Nanobody variants against Immunity protein 45 domain-containing protein

Target, Immunity protein 45 domain-containing protein: MPLLTELEEPQLDRGDILRLSDNYDTGPGTGPVDLLVFDPRDDTCGLGLVVASGYKAGLILQIFPRESIHADGGLSAEWLIANWRDWFIFTYHEGSPPLEKALVLRADNRTLPQEL

Starting nanobody, numbered sequentially rather than by an antibody scheme: QVQLQESGGGLVQAGGSLRLSCTTSGFTYNDYIISWFRQAPGEEREFVGAIRRIGGITDYADSVKGRFTISRDNAKNTFYLQMNSLKTEDTAVYYCAARYSNSLGLPKEKHYLYWGQGTQVTVSS

Modelled complex:
């Protein structure tokens, strides 16, 4: 899994997983926690994150404004890194972005079971 | 599209009460936060309070704690701001705003993507 800061394609697409190394108010316990990139289907905003693992799984964490949209239509990694502290108040006062250790799992790299 | 419409503003004497309504529609997802903001002339918008739709957890600005209460009526898709013990400094345009989130922790106006048009509240002495 590449780091968010090292993506060859500098955007997250619908269905991608952003893996955080720690718990960012996503429930009791300690990290890691997975966040799923989703499309809210609302042209007044950008993409969003829903919690994909742990106690808060299935709950919306955040939907981002239109300025977060990359030219190719995804969630801009550059915008997200630059704005993360402002959009997640539990990390707002930190000296560095909380995303420097975040990992990305692309939707098309997930293995499906061969038989169900 | 998400739409919000405030109502219930008006003129009230200091010490009185008023209830504002925010009628909502067009939410695709059920886990959202409704917040009230207010703006007095010549000032920036000020956070008043918020409610998470799921679970009904609330938070309030210190200036209104104990006097204002936010509630909801899911059958009517409506959120209320009950304002008691009103003061002349409560005079403002009141806005309801919405964001999709499971956490109340963002009181700044820029984090709310959906806004109503506002309703005027005037508190006379």
């Amino acid at each position: 899994m590449p780091l968010l800061t090292e993506l060859e394609e500098p955007q997250l697409d619908r269905g991608d997983i952003l893996r955080l190394s720690d718990n960012y108010d996503t429930g009791p316990g300690t990290g890691p926690v997975d966040l799923l990139v989703f499309d809210p289907r609302d042209d007044t905003c950008g993409l969003g994150l829903v919690v994909a693992s742990g106690y808060k799984a299935g709950l919306i964490l955040q939907i981002f404004p239109r300025e977060s949209i990359h030219a190719d239509g995804g969630l801009s990694a550059e915008w997200l890194i630059a704005n993360w502290r402002d959009w997640f108040i539990f990390t707002y006062h930190e000296g560095s972005p909380p995303l420097e250790k975040a990992l990305v799992l692309r939707a098309d790299n997930r293995t499906l079971p061969q038989e169900l | 599209q998400v739409q919000l419409q405030e109502s219930g503003g008006g003129l009230v004497q200091a010490g009185g009460s008023l209830r504002l309504s925010c009628t909502t529609s067009g939410f695709t997802y059920n886990d959202y936060i409704i917040s009230w903001f207010r703006q007095a002339p010549g000032e920036e918008r000020e956070f008043v309070g918020a409610i998470r739709r799921i679970g009904g957890i609330t938070d309030y600005a210190d200036s209104v704690k104990g006097r204002f209460t936010i509630s909801r009526d899911n059958a009517k898709n409506t959120f209320y701001l009950q304002m008691n013990s009103l003061k002349t400094e409560d005079t403002a345009v009141y806005y309801c705003a919405a964001r999709y989130s499971n956490s109340l922790g963002l009181p700044k106006e820029k984090h709310y993507l959906y806004w109503g048009q506002g309703t005027q509240v005037t508190v006379s002495s």

All structures and effects here come from comparing computed models of the interface, and none is measured.

1. The first variant carries S101Y in the binder's CDR3, where serine hydrogen-bonds to the backbone of target L61. In silico, S101Y should lower affinity for the target. The variant cannot be placed reliably, so its contacts are unknown. A small hydroxyl side chain can sit close to the backbone of a target strand, and a tyrosine ring is probably too bulky to do the same. The starting design remains the parent sequence.

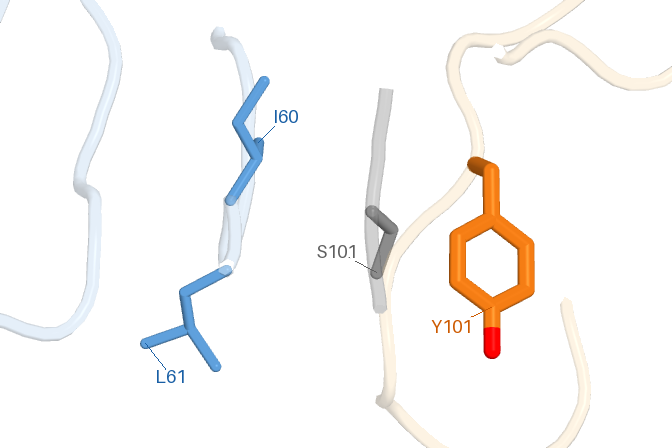
Close-up of S101Y, with the old side chain in gray, the new one in orange, and target I60 and L61 in blue. Only one of the repeated predictions is pictured each time, with dashes for its possible hydrogen bonds; the text goes by what most predictions agree on, which may be fewer bonds.

2. S103N changes a CDR3 serine that only grazes target D25. Predicted binding of this binder to the target, given S103N, stays about level. The modelled arrangement is too uncertain to show what asparagine touches, though exchanging one small polar residue for another at a marginal contact plausibly matters little. The edit is not kept.

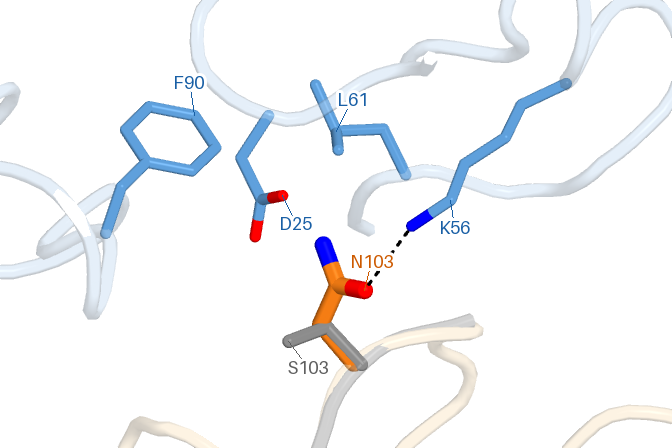
Close-up of S103N with target D25, K56, L61 and F90.

3. This variant pairs Y29E with H111R. Binder Y29, in CDR1, rests against target F38, P40 and I60, while H111, in CDR3, lies against target D86 and W87 and hydrogen-bonds to the D86 backbone. When both edits are applied, contact with the target should weaken in the model. No dependable pose emerges. Glutamate likely suits the nonpolar patch poorly, and arginine may fit less well than the compact histidine ring, but the effects cannot be separated. The parent sequence stands.

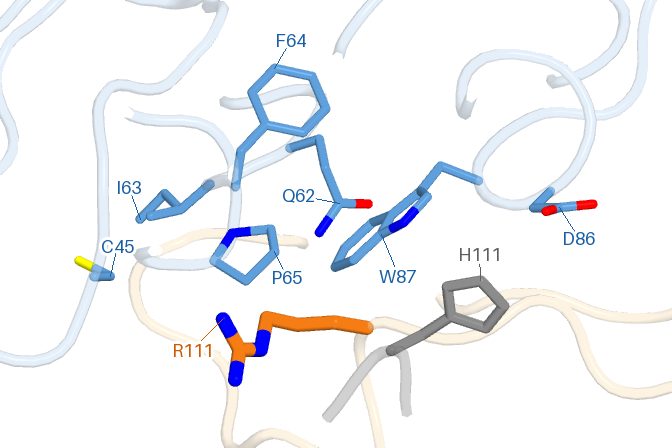
Close-up of H111R among target residues including P65, D86 and W87.

4. D31E lengthens an acidic CDR1 side chain that just brushes target L59. The D31E variant is predicted to bind the target about as tightly as the parent sequence. Glutamate reaches target L59 and I60 and hydrogen-bonds to the I60 backbone. The added contact may be offset by the cost of holding a flexible, charged group beside nonpolar residues. D31 stays.

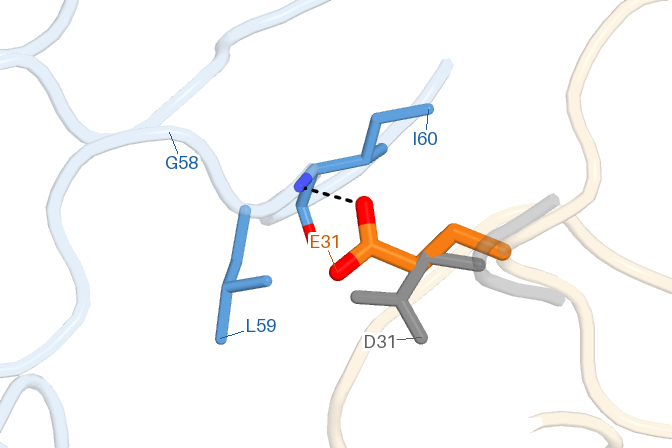
Close-up of D31E with target G58, L59 and I60.

5. G55D and N102W come together. Binder G55, in CDR2, has no stable contact with the target. N102, in CDR3, hydrogen-bonds to target K56, leans on L59, and bonds to the I60 backbone through both its side chain and its main chain. Relative to the parent sequence, predicted binding improves. D55 also makes no lasting contact, whereas W102 lies against target K56 and L59 and keeps the main-chain bond to I60. Binder D31 now touches target I60 and bonds to its backbone. The broad indole surface may help, as may an indirect effect of D55, but neither edit can be credited alone. Both are carried forward.

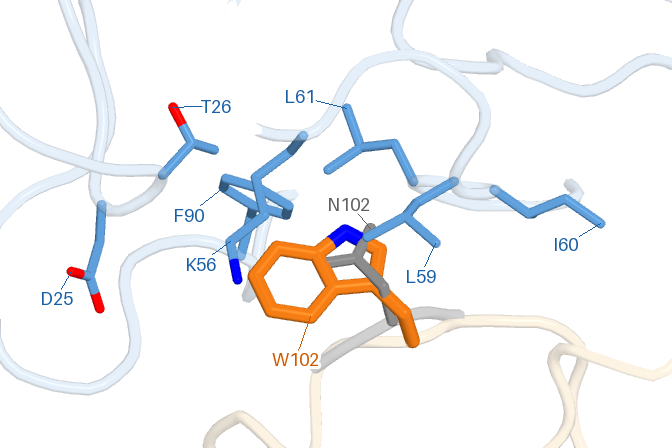
Close-up of N102W among target residues including D25, K56, L59, I60 and L61.

6. D31W and L113W place tryptophan in CDR1 and CDR3. In the parent sequence, D31 touches target I60 and hydrogen-bonds to its backbone, and L113 sits against target C45 and P65. In silico, the pair should sharply lower affinity for the target. The complex is too uncertain for new contacts to be read. One or both rings may be too large for the space available. Neither edit is kept.

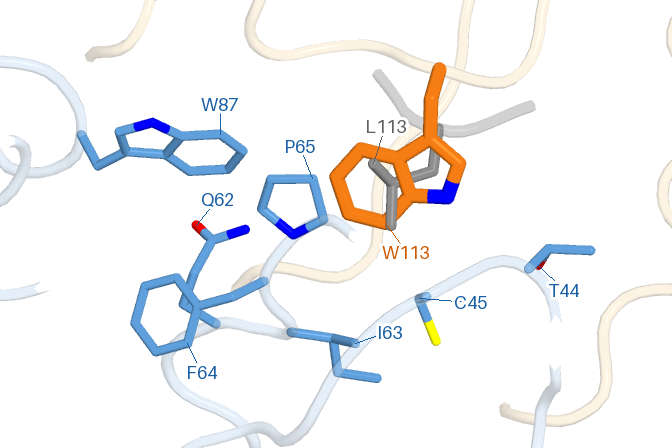
Close-up of L113W among target residues including T44, C45, I63 and P65.

7. R99G removes a long, positive CDR3 side chain that makes only glancing contact with target Q62 and I89. Modelled binding to the target, given R99G, rises greatly. Glycine has no steady contact of its own, but the interface shifts. The backbone of binder Y100 gains hydrogen bonds to target Q62 and the I63 backbone, and binder Y29 trades target F38 for I63. Binder S101 and W102 lose their bonds to the backbones of target L61 and I60, respectively. Less bulk or more backbone freedom probably lets the loop settle differently along the target strand. R99G joins the parent sequence.

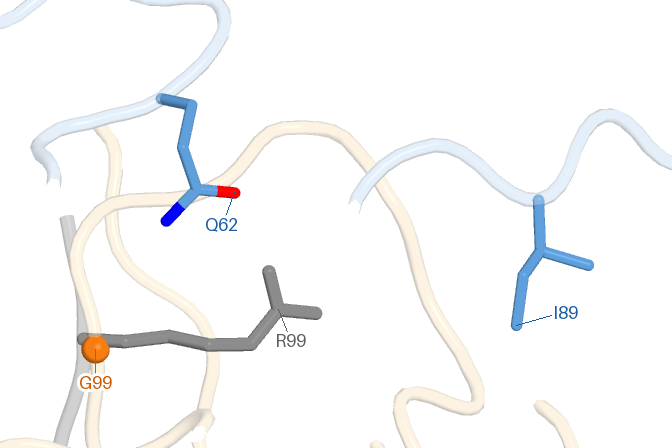
Close-up of R99G with target Q62 and I89.

8. Y100N replaces the neighbouring CDR3 tyrosine, which rests on target I63 and hydrogen-bonds through its backbone to Q62 and I63. When Y100N is applied, contact with the target is expected to weaken severely. The prediction gives no trustworthy placement. Asparagine could in principle make the same backbone bonds, which suggests that the ring matters, perhaps by covering I63 and steadying the loop. Y100 is retained.

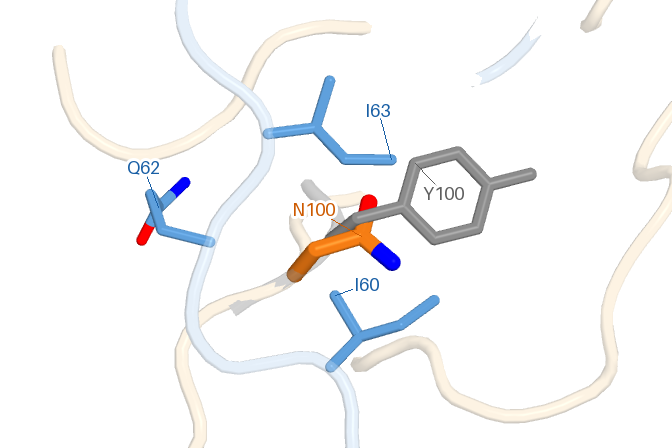
Close-up of Y100N with target I60, Q62 and I63.

9. S103I returns to binder S103, which now skims target L61, W87 and F88. The S103I variant is predicted to bind the target more tightly than the parent sequence. Isoleucine nestles against target L61, I89 and F90. Binder S101 regains its bond to the target L61 backbone, and binder L106 and K110 gain contact with target I89 and D86, respectively. A branched nonpolar side chain seems to fill a hydrophobic patch that serine and asparagine cannot exploit. The edit is carried forward.

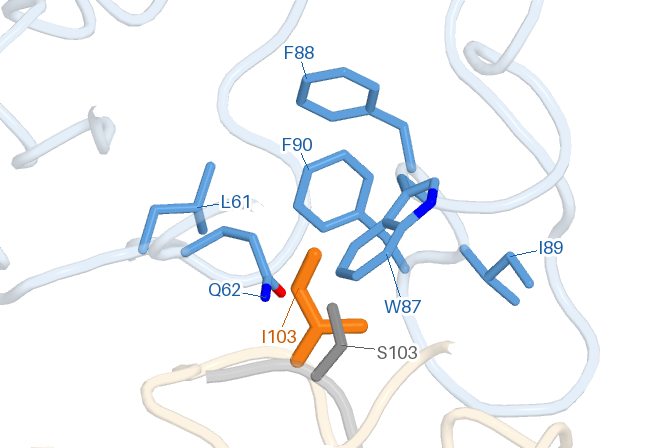
Close-up of S103I among target residues including L61, W87, I89 and F90.

10. This variant combines R52K and P107T. Binder R52, in CDR2, makes no sustained target contact, and P107, in CDR3, lightly touches target I89. Relative to the parent sequence, computed binding deteriorates sharply. Neither new residue holds a target contact. Binder W102 exchanges its bond to the target D25 backbone for a main-chain bond with I60, and binder Y114 gains a hydrogen bond to target D42. These shifts do not explain so large a loss. Both edits are dropped.

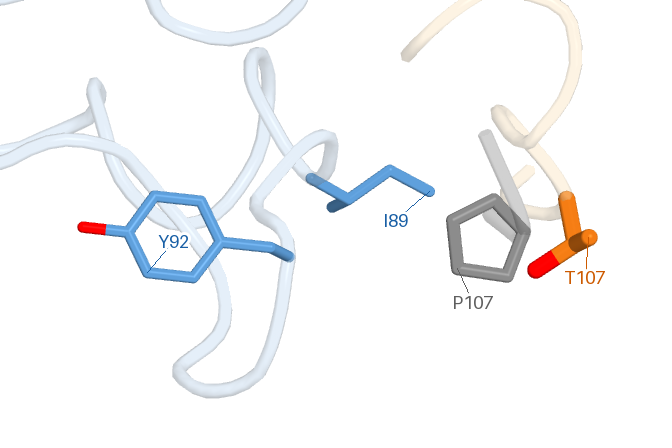
Close-up of P107T with target I89 and Y92.

11. W102N restores the starting residue. Binder W102 now spreads across target D25, K56, L59 and L61, hydrogen-bonds to the D25 backbone, and pairs its main chain with that of L61. In silico, W102N should not appreciably alter affinity for the target. Asparagine keeps the L61 pairing and bonds to the target I60 backbone. Binder D31 gains contact with target L59, and binder R52 comes near the like charge of target K56. Polar bonding may compensate for the lost packing, so tryptophan appears dispensable in this background. The parent sequence keeps W102.

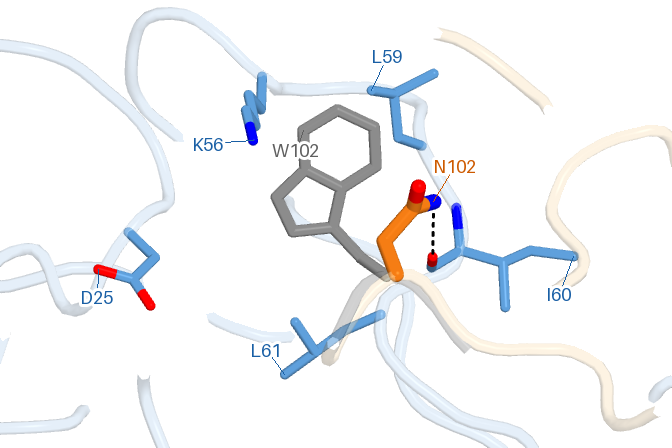
Close-up of W102N with target D25, K56, L59, I60 and L61.

12. I103P and P107R both alter CDR3, where I103 sits against target L61, I89 and F90 and P107 grazes I89. Predicted binding, given these edits, drops. P103 reaches only target L61, and R107 finds no steady partner. Binder S101 loses its bond to the target L61 backbone and binder L106 leaves target I89, although binder Y114 bonds to target D42. Reduced hydrophobic cover is a plausible cause, but moving a proline may also reshape the loop, and neither edit is isolated. The parent sequence is unchanged.

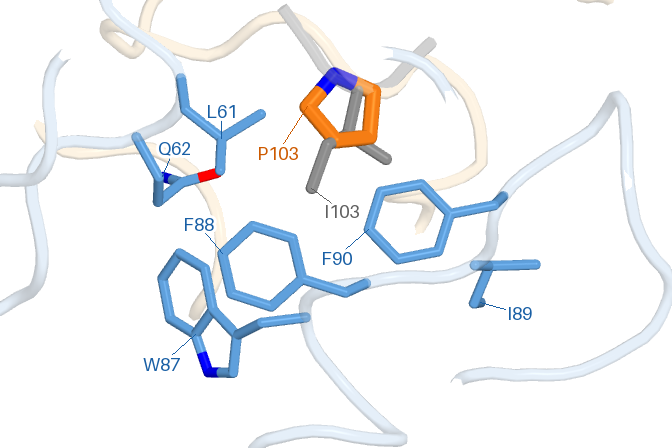
Close-up of I103P among target residues including L61, I89 and F90.

13. R52K now appears alone, replacing the CDR2 arginine that has no persistent target contact. When R52K is applied, modelled binding weakens greatly. Lysine has no stable contact either. Binder W102 moves off target L59 and onto T26, and binder Y114 bonds to target D42. This edit could account for the loss in variant 10 without P107T, but the contacts do not show why. Arginine may support the binder's own loop structure in a way lysine cannot. R52 stays.

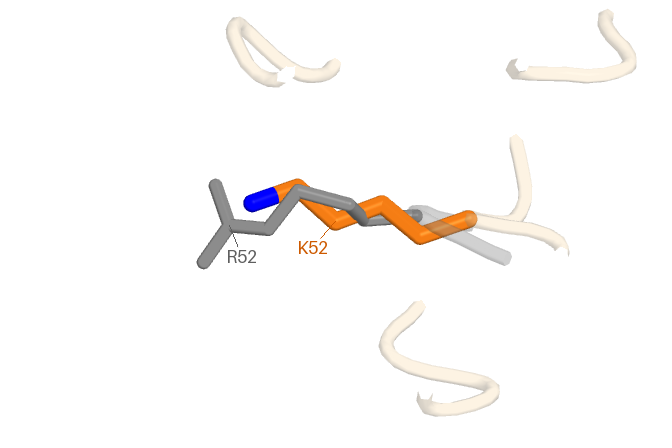
Close-up of R52K, with no target residue near enough to be drawn.

14. L113H changes the CDR3 leucine that lies against target C45 and P65. With L113H, predicted binding deteriorates relative to the parent sequence. Histidine keeps target C45, touches I63 and hydrogen-bonds to its backbone, but loses P65. Binder Y114 again bonds to target D42. The new polar bonds apparently do not repay the loss of leucine's nonpolar fit. The edit is not kept.

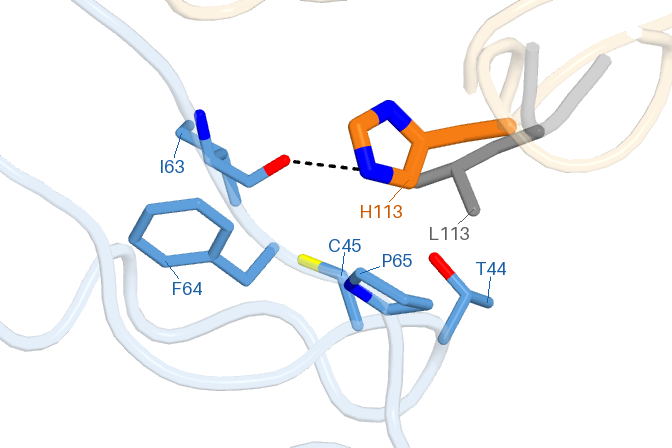
Close-up of L113H with target T44, C45, I63, F64 and P65.

15. W102F substitutes another aromatic ring for the CDR3 tryptophan, which covers target D25, K56, L59 and L61 and bonds to the backbones of D25 and L61. The W102F variant is expected to bind the target less tightly than the parent sequence. Phenylalanine contacts target D25, V51, L59, I60 and L61, with main-chain bonds to I60 and L61, but loses the K56 contact and the D25 bond. Unlike tryptophan and asparagine, its side chain cannot donate a hydrogen bond, which may explain the difference. W102 remains.

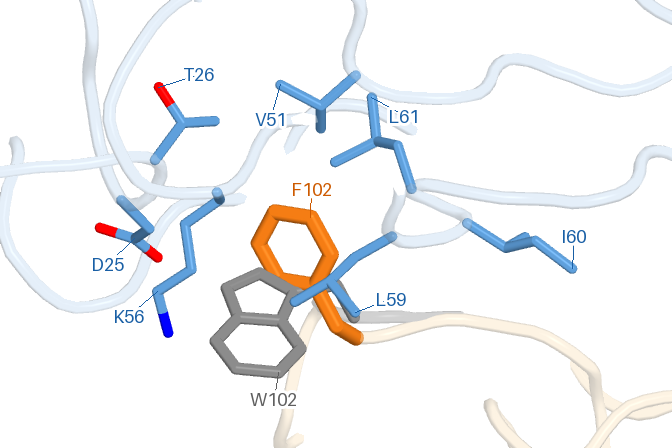
Close-up of W102F among target residues including D25, V51, K56, L59 and L61.

The best design overall carries G55D, R99G, N102W and S103I. Its interface is modelled with confidence, and its predicted binding is far better than that of the start.

Final sequence: QVQLQESGGGLVQAGGSLRLSCTTSGFTYNDYIISWFRQAPGEEREFVGAIRRIDGITDYADSVKGRFTISRDNAKNTFYLQMNSLKTEDTAVYYCAAGYSWILGLPKEKHYLYWGQGTQVTVSS

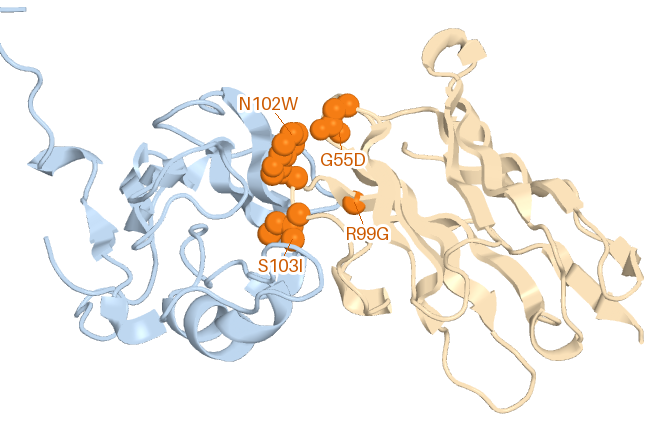
The whole final complex, with the target in pale blue, the binder in pale orange, and side chains that differ from the start as orange spheres.

The predictions favor a binder whose CDR3 runs along the target strand from L59 to I63, secured by backbone hydrogen bonds. On the binder, they prefer glycine to arginine at 99, the tyrosine ring at 100 and a small serine at 101. Position 102 appears to suit a hydrogen-bond donor, either tryptophan or asparagine. Position 103 does best with a branched hydrophobic side chain against target L61, I89 and F90.

Around this core, the favored model sets binder Y29 on target P40, I60 and I63, binder D31 on target I60, and binder L113 on target C45 and P65. Binder K108 and K110 form salt bridges with target D86, while binder L106, H111 and Y114 meet target I89, W87 and T44, respectively, although none of these last five positions is varied alone. Arginine is strongly preferred to lysine at binder position 52 despite having no steady target contact.

The predictions argue against a bulky ring at 101, asparagine at 100, phenylalanine at 102 and histidine at 113. They also disfavor Y29E with H111R, D31W with L113W, and I103P with P107R, though only as pairs. Extra contacts alone do not ensure better predicted binding, which seems to depend more on nonpolar fit and on a loop that can lie close against the target strand.